Designing a minibinder against TusB

The site on TusB, a subunit of a sulfurtransferase complex from Gammaproteobacteria, poses a problem of mixed chemistry. Aliphatic and aromatic side chains from helices, strands and loops lie beside hydroxyl groups, acidic residues and backbone amides. A binder has to cover the oily surface without leaving those polar groups buried and unpaired.

Target sequence: MLHLIFQSPIETAILERIDSGDVVIFLENAVLRILQNGSISNTLAQQIGDTRFCVLSYDIAVRGIVPNELVKGIEVIDYAELVELTVNNPVIQSWT

Starting binder, 64 residues: SPEEIIEIFAEIYIEPLKNGRMPNKKLAKLFKKLQEMIENGDGSEEPIEEFAEEFIEAIEEAQN

Computed backbone of the complex, before any changes:
């Protein structure tokens, strides 16, 4: 299952809906919540080995975030990789 | 510019997903072509014009 997370704040209920083997892409203002010192950083770090977490490079760049400020293990992807993930995952949940 | 075109395509592709719609696979294929044209790097408008015609057709078909 692919989760597209667009908005901040990210509720704990959203994180509880993410299962092992899922792919998560942080987009738009949601990218502000995945910084190393953010409120969900420890929860994300615990799930990194079981869930693929991604962030769109465009969205961090326009907000002045560099990849080394993110929770370790989050993959930085471009638009082409985002499109491929949406095609390869038939079940998609958007969180707005 | 090529960057502006990518941003426009991404908005058209992503916006339906925010509303719970399925991804448009024809638009996904056209985006792959756009990325290849940009990686070739000559900035030529002629391949982009041909792409725009396919893109308009895909938008017209995207009613699902």
């Amino acid at each position: 299952m692919l989760h597209l997370i667009f908005q901040s704040p990210i509720e704990t209920a959203i994180l509880e809906r993410i299962d092992s083997g899922d792919v998560v892409i942080f987009l738009e203002n949601a990218v502000l919540r995945i910084l190393q010192n953010g409120s969900i950083s420890n929860t994300l770090a615990q799930q990194i080995g079981d869930t693929r977490f991604c962030v769109l490079s465009y969205d961090i760049a326009v907000r002045g975030i560099v990849p080394n400020e993110l929770v370790k293990g989050i993959e930085v992807i471009d638009y082409a990789e985002l499109v491929e993930l949406t095609v390869n995952n038939p079940v998609i949940q958007s969180w707005t | 510019s090529p960057e502006e075109i990518i941003e426009i395509f991404a908005e058209i592709y992503i916006e339906p997903l925010k509303n719970g719609r399925m991804p448009n696979k024809k638009l996904a294929k056209l985006f792959k072509k756009l990325q290849e044209m940009i990686e070739n790097g000559d900035g030529s408008e002629e391949p982009i014009e041909e792409f725009a015609e396919e893109f308009i057709e895909a938008i017209e078909e995207a009613q699902n």

All structures and binding effects described here are computed, and nothing has been measured. In the starting model, the binder's first helix makes most of the interface, helped by the following loop and second helix. Each mutant is made from and compared with the reference, the best design so far, which is initially the starting binder.

Y13E replaces a first-helix tyrosine that rests on target V83 and T86 and hydrogen-bonds to T86. The mutant is predicted to bind far worse, and it has no reliable placement on the target. Glutamate probably fails on two fronts, removing a broad ring and bringing a charge to a largely nonpolar patch.

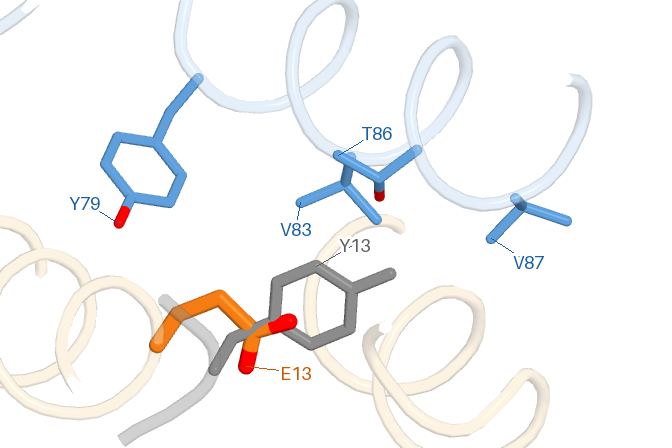
Y13E near target Y79, V83, T86 and V87, with the old side chain in gray, the new one in orange and target residues in blue. Dashes in these pictures mark polar contacts in a single prediction; the discussion ignores those that don't recur across predictions.

I14F enlarges the next residue, which sits among target F6, Y79 and L82. The substitution is predicted to be harmless but no help, and it is not kept. The ring retains target F6 and L82 and trades Y79 for L27. Elsewhere, contacts are both gained and lost, with binder P23 moving from target I92 to V87, for example. This hydrophobic pocket seems to accept a larger occupant through rearrangements that roughly cancel.

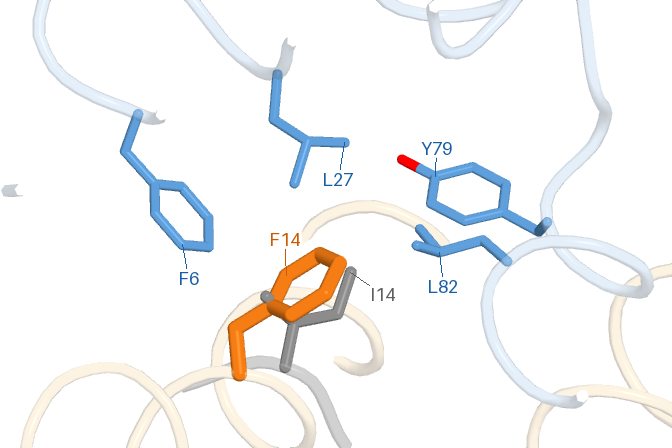
I14F with target F6, L27, Y79 and L82.

I14V, L17F and K18D change the first helix together. Binder I14 fills that pocket, L17 touches target L4 and T86 and makes a backbone hydrogen bond to S94, and binder K18 lies against target F6 and T96 while forming a salt bridge with E28. This mutant comes out far behind in the prediction, with no trustworthy bound structure. An acid facing target E28 is a plausible cause, though the reshaped hydrophobic residues may share the blame.

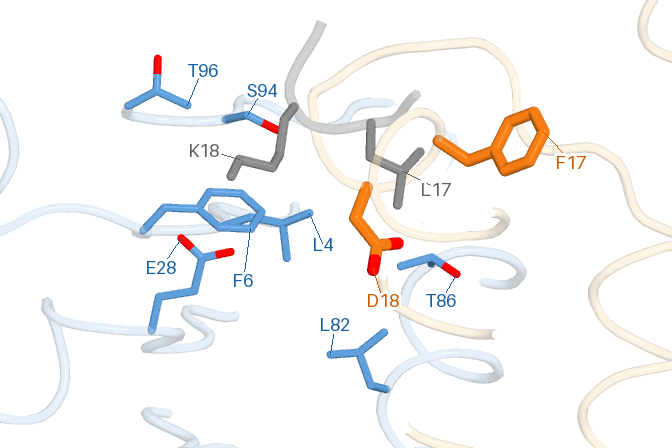
K18D and L17F, laid onto the earlier design's pose, near target L4, F6, E28, T86, S94 and T96.

Y13W puts a larger ring in place of the tyrosine over target V83 and T86. The result is expected to be a weaker binder. Tryptophan still hydrogen-bonds to target T86, but its packing shifts to V83 and V87, and binder P23 loses target I92. The extra bulk may disturb the fit of the nearby loop.

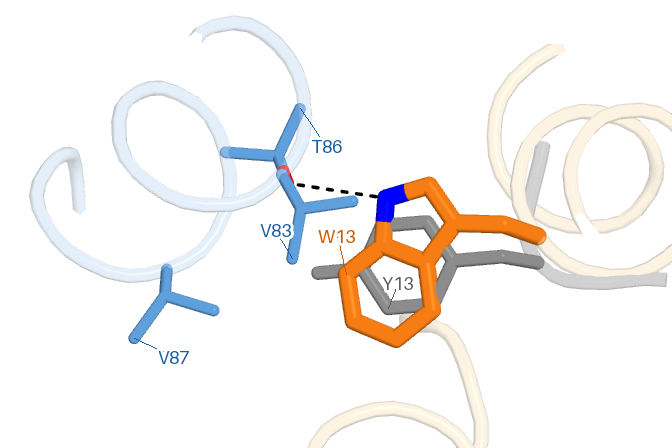
Y13W beside target V83, T86 and V87.

F9Y adds a hydroxyl to a first-helix residue with no lasting contact to the target. Predicted binding is about the same, and the reference stands. The tyrosine does not engage the target either.

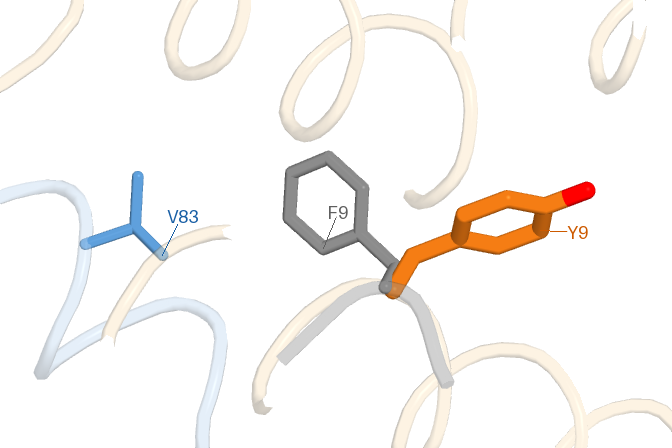
F9Y with target V83.

I6G, I14F and A28F come as a set. Binder I6 leans on target Y79, binder I14 occupies the pocket, and A28, in the binder's second helix, grazes target V83 and V87. The mutant is far inferior by the score and cannot be placed with confidence. Since I14F alone is tolerated, suspicion falls on the others or on the combination: glycine removes a side chain and can loosen a helix, while phenylalanine may not fit at position 28.

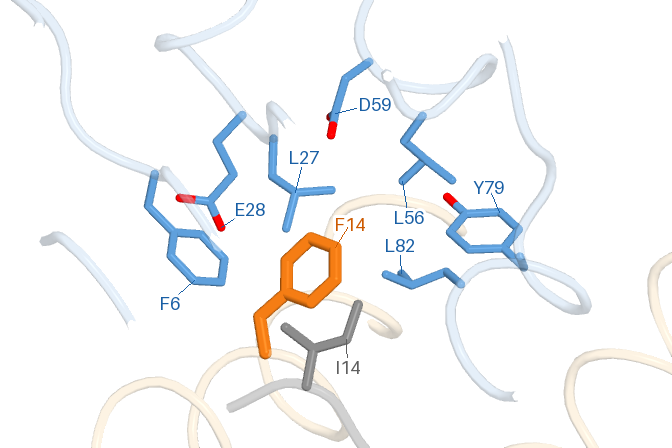
I14F amid target F6, L27, E28, L56, D59, Y79 and L82.

Y13F removes only the hydroxyl that bonds to target T86. The prediction puts it level with the reference, which keeps its tyrosine. The hydrogen bond is gone, but the ring still covers target V83 and T86. Together with the glutamate and tryptophan results, this suggests that a ring of suitable size matters more here than the bond.

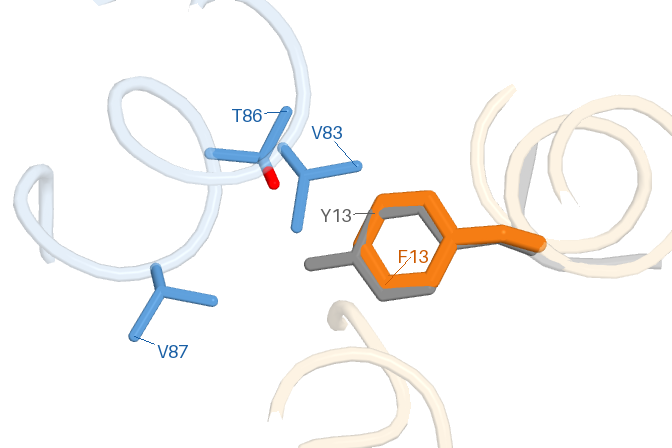
Y13F beside target V83, T86 and V87.

E7R, K25Q and F31L span two helices. In the first, binder E7 touches target Y58. In the second, K25 has no regular partner and F31 covers target Y79, A80 and V83. The mutant is predicted to bind better and becomes the reference, with all three substitutions carried forward. Binder R7 reaches both target Y58 and Y79, and binder E11 now lies against Y79 and hydrogen-bonds to it. Binder Q25 and L31 only brush target V87 and V83, respectively. Arginine suits aromatic faces and could also orient E11 a turn away, but this mutant cannot apportion the credit.

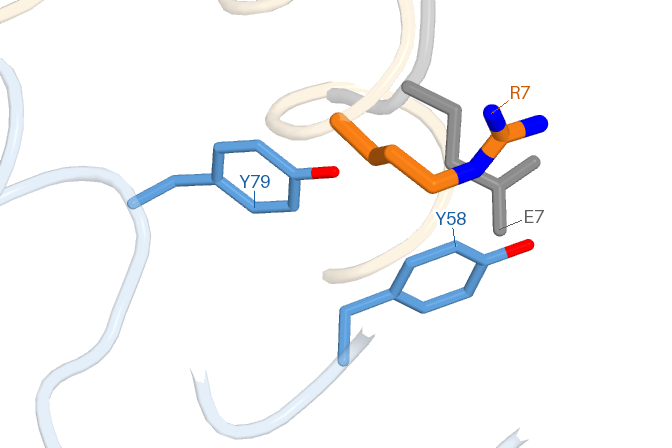
E7R with target Y58 and Y79.

Q35I makes a second-helix contact with target A80 hydrophobic. Expected binding hardly moves, so glutamine stays. Isoleucine adds target Y79, and binder L31 and K32 settle against target V83, yet the added contact brings no evident gain.

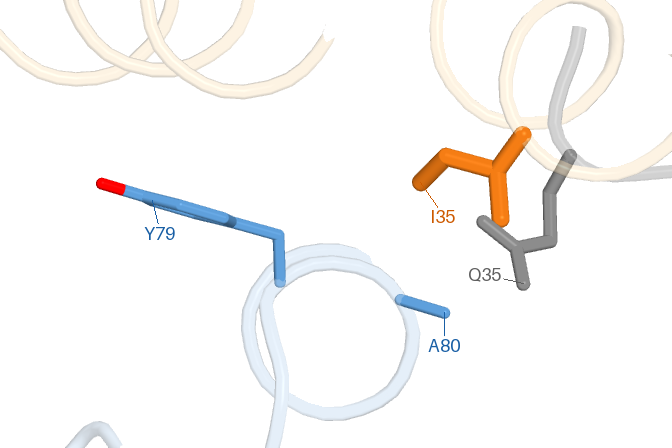
Q35I next to target Y79 and A80.

G20Q gives a side chain to a loop glycine that has no consistent target contact. The mutant ties with the reference by the score and is not adopted. Glutamine hydrogen-bonds to the backbone of target I92 and S94 and to the S94 side chain, and lies along Q93 and S94. These bonds may only repay the cost of taking water off the strand and restraining the loop.

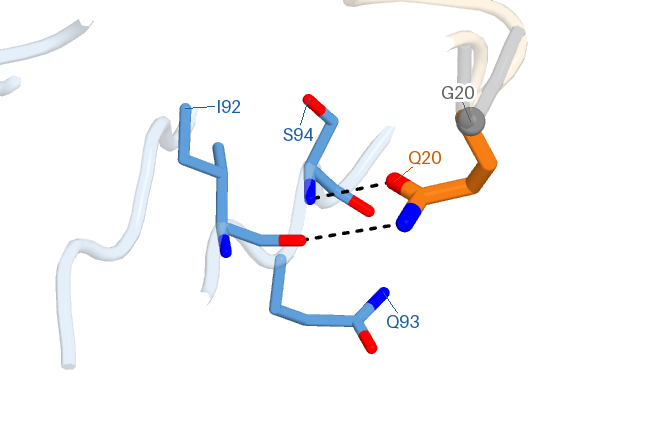
G20Q with target I92, Q93 and S94.

I6Y, R7V and Q35Y surround target Y79. In the reference, binder I6 only skims that ring, R7 lies against it and target Y58, and binder Q35 touches target A80. The set is predicted to be harmless, with no gain to carry forward. Binder Y6 and V7 both meet target Y79, position 7 loses target Y58, and binder Y35 keeps the A80 contact. The new rings may make up for the missing arginine.

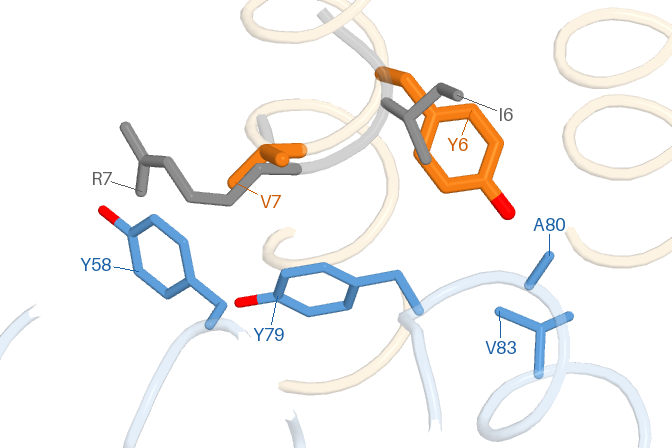
R7V and I6Y near target Y58, Y79, A80 and V83.

A28R puts a long, charged side chain where alanine lightly meets target V83 and V87. A far weaker binder is expected. Arginine reaches target V87, but binder I14 loses target F6 and Y79, and binder L17 loses target T86. It appears to act as a wedge, lifting the first helix from its hydrophobic seat.

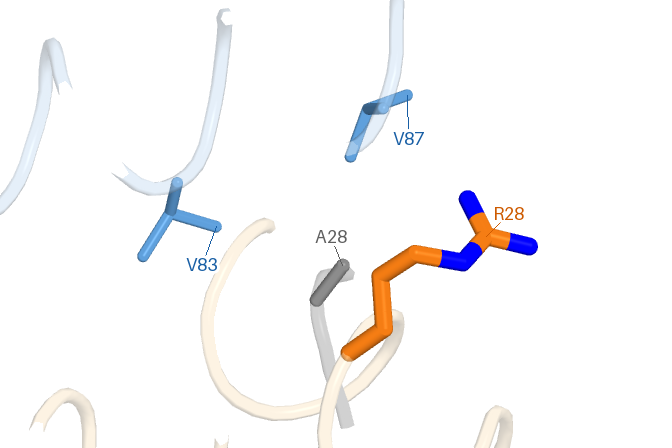
A28R with target V83 and V87.

R7W, I14P and L17M alter the binder's contacts with the target tyrosine pair, the F6 pocket and the L4 and T86 patch, respectively. The prediction leaves this mutant far behind, without a dependable binding mode. Proline is the likeliest culprit because it breaks helical hydrogen bonding in the middle of the interface, although its effect is not isolated.

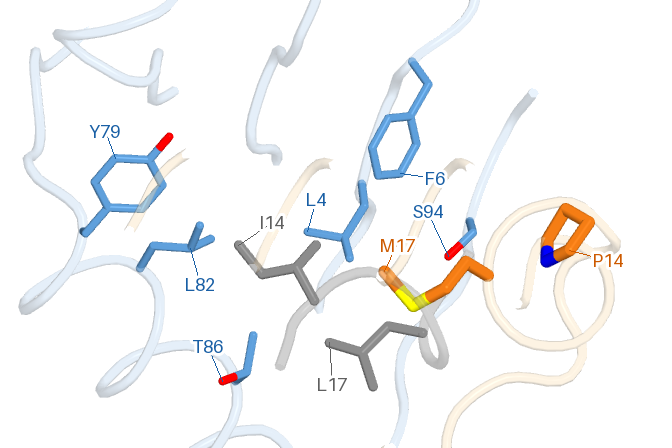
L17M and I14P near target L4, F6, Y79, L82, T86 and S94.

E54A removes a charge from the third helix, at a position that does not engage the target. Predicted binding is essentially unchanged, and the substitution is dropped. Alanine likewise stays clear of the interface.

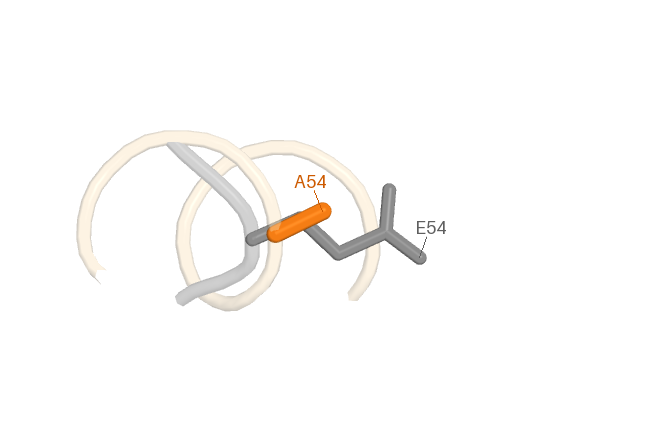
E54A, with no target residue close enough to be drawn.

R7L swaps the arginine on target Y58 and Y79 for a shorter, uncharged residue. This is predicted to be harmful. Leucine touches both rings, but binder E11 loses its packing and hydrogen bond with target Y79, and binder I14 also loses that tyrosine. New contacts from binder I6, L31 and K32 do not compensate. Arginine therefore seems to help organize its neighbors as well as cover the rings.

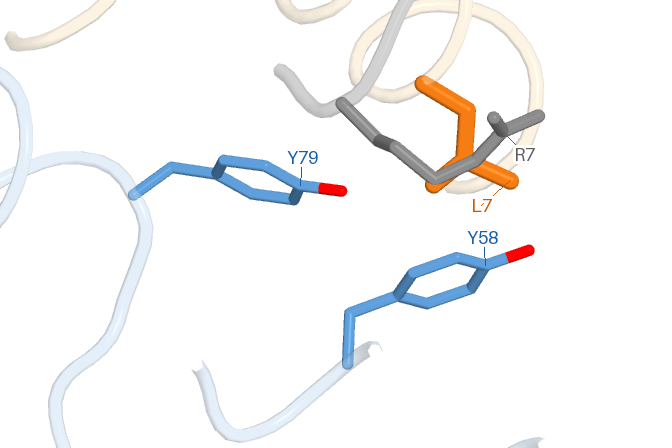
R7L with target Y58 and Y79.

A10S, G20Q and E39K combine changes in the first helix, loop and second helix. Binder A10 sits against target Y79, while G20 and E39 have no stable target partners. The mutant comes out ahead in the prediction, and all three substitutions enter the reference. Serine keeps the Y79 contact and lysine stays off the target. Glutamine again lies along the target strand, bonding to the backbone of I92 and S94 and now also to Q93. Those bonds are the conspicuous change, but G20Q alone is neutral, so the gain presumably needs at least one of its companions.

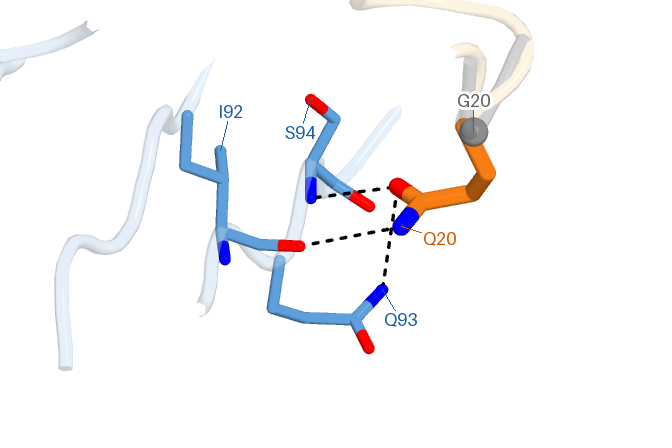
G20Q alongside target I92, Q93 and S94.

A28G removes the methyl group that just reaches target V83 and V87. The mutant is predicted to bind far worse. Glycine retains a faint contact with target V83, and target I92 passes from binder P23 to L17. Such small shifts hardly explain the size of the loss, and glycine may instead destabilize the second helix. Given the arginine result, this position seems to need a residue that is both small and helix-forming.

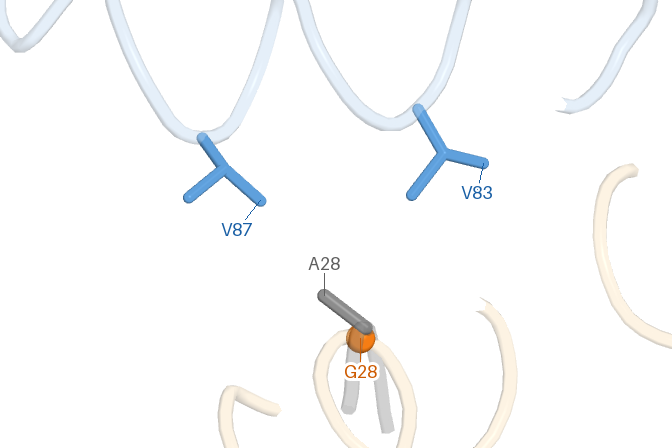
A28G with target V83 and V87.

F9Y is tried on the current reference, where the phenylalanine still makes no sustained target contact. It is superior by the score and joins the reference. Tyrosine gains no contact, so the interface does not explain the improvement. An effect on the binder's own fold is possible, and the earlier neutral result shows that the outcome can depend on the surrounding sequence.

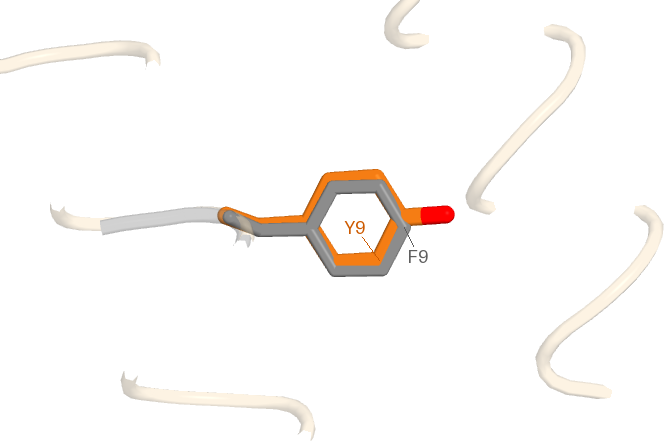
F9Y, with no target residue near enough to be shown.

R7E returns the residue lying on target Y58 and Y79 to its original glutamate. The reversal is predicted to be very harmful. Glutamate still touches both tyrosines, so contact alone does not account for the loss. Charge is the likely reason: a carboxylate suits aromatic faces less well than arginine does, and it may repel binder E11. This supports a real contribution from E7R in the earlier set.

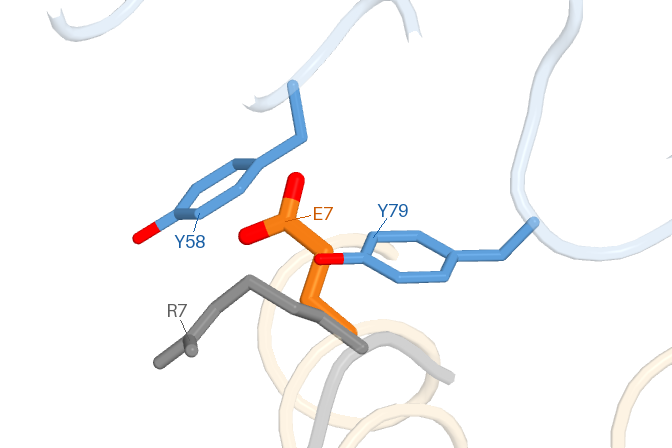
R7E with target Y58 and Y79.

The best design overall carries E7R, F9Y, A10S, G20Q, K25Q, F31L and E39K. It is predicted to bind far better than the starting binder, and its interface is modelled with confidence.

Final sequence: SPEEIIRIYSEIYIEPLKNQRMPNQKLAKLLKKLQEMIKNGDGSEEPIEEFAEEFIEAIEEAQN

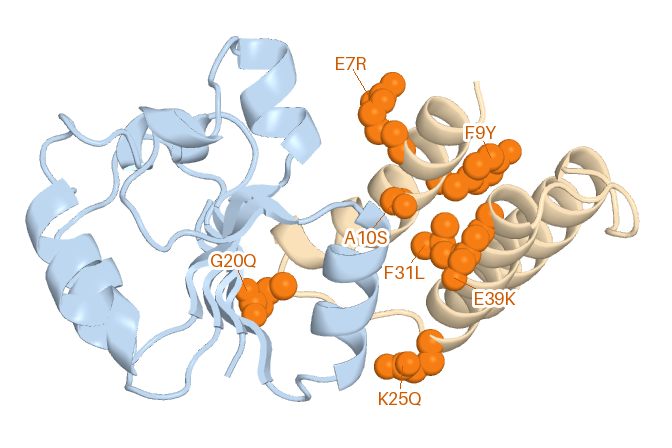
The whole final complex, with the target in pale blue, the binder in pale orange and side chains that differ from the start as orange spheres.

The predictions favor an intact first helix with a hydrophobic center. That means tyrosine or phenylalanine at binder position 13 over target V83 and T86, and isoleucine or phenylalanine at 14 against target F6 and L82. Binder L17 on target L4 and T86, and binder K18 paired with target E28, are worth retaining, although neither is tested alone. Arginine is the preferred residue at position 7, covering target Y58 and Y79 while binder E11 bonds to Y79, despite lying near the like charge of target E28. Position 28 favors alanine. Glutamine at 20, bonded to the target strand, belongs to a helpful combination, and tyrosine at 9 helps only in the later background.

The predictions argue against acids at binder positions 7 and 13, leucine at 7, tryptophan at 13, and either bulk or glycine at 28. On the weaker evidence of combined substitutions, they also discourage an acid at 18 and proline or glycine within the first helix. Added contacts at the rim, as at position 35, are not enough by themselves to improve predicted binding.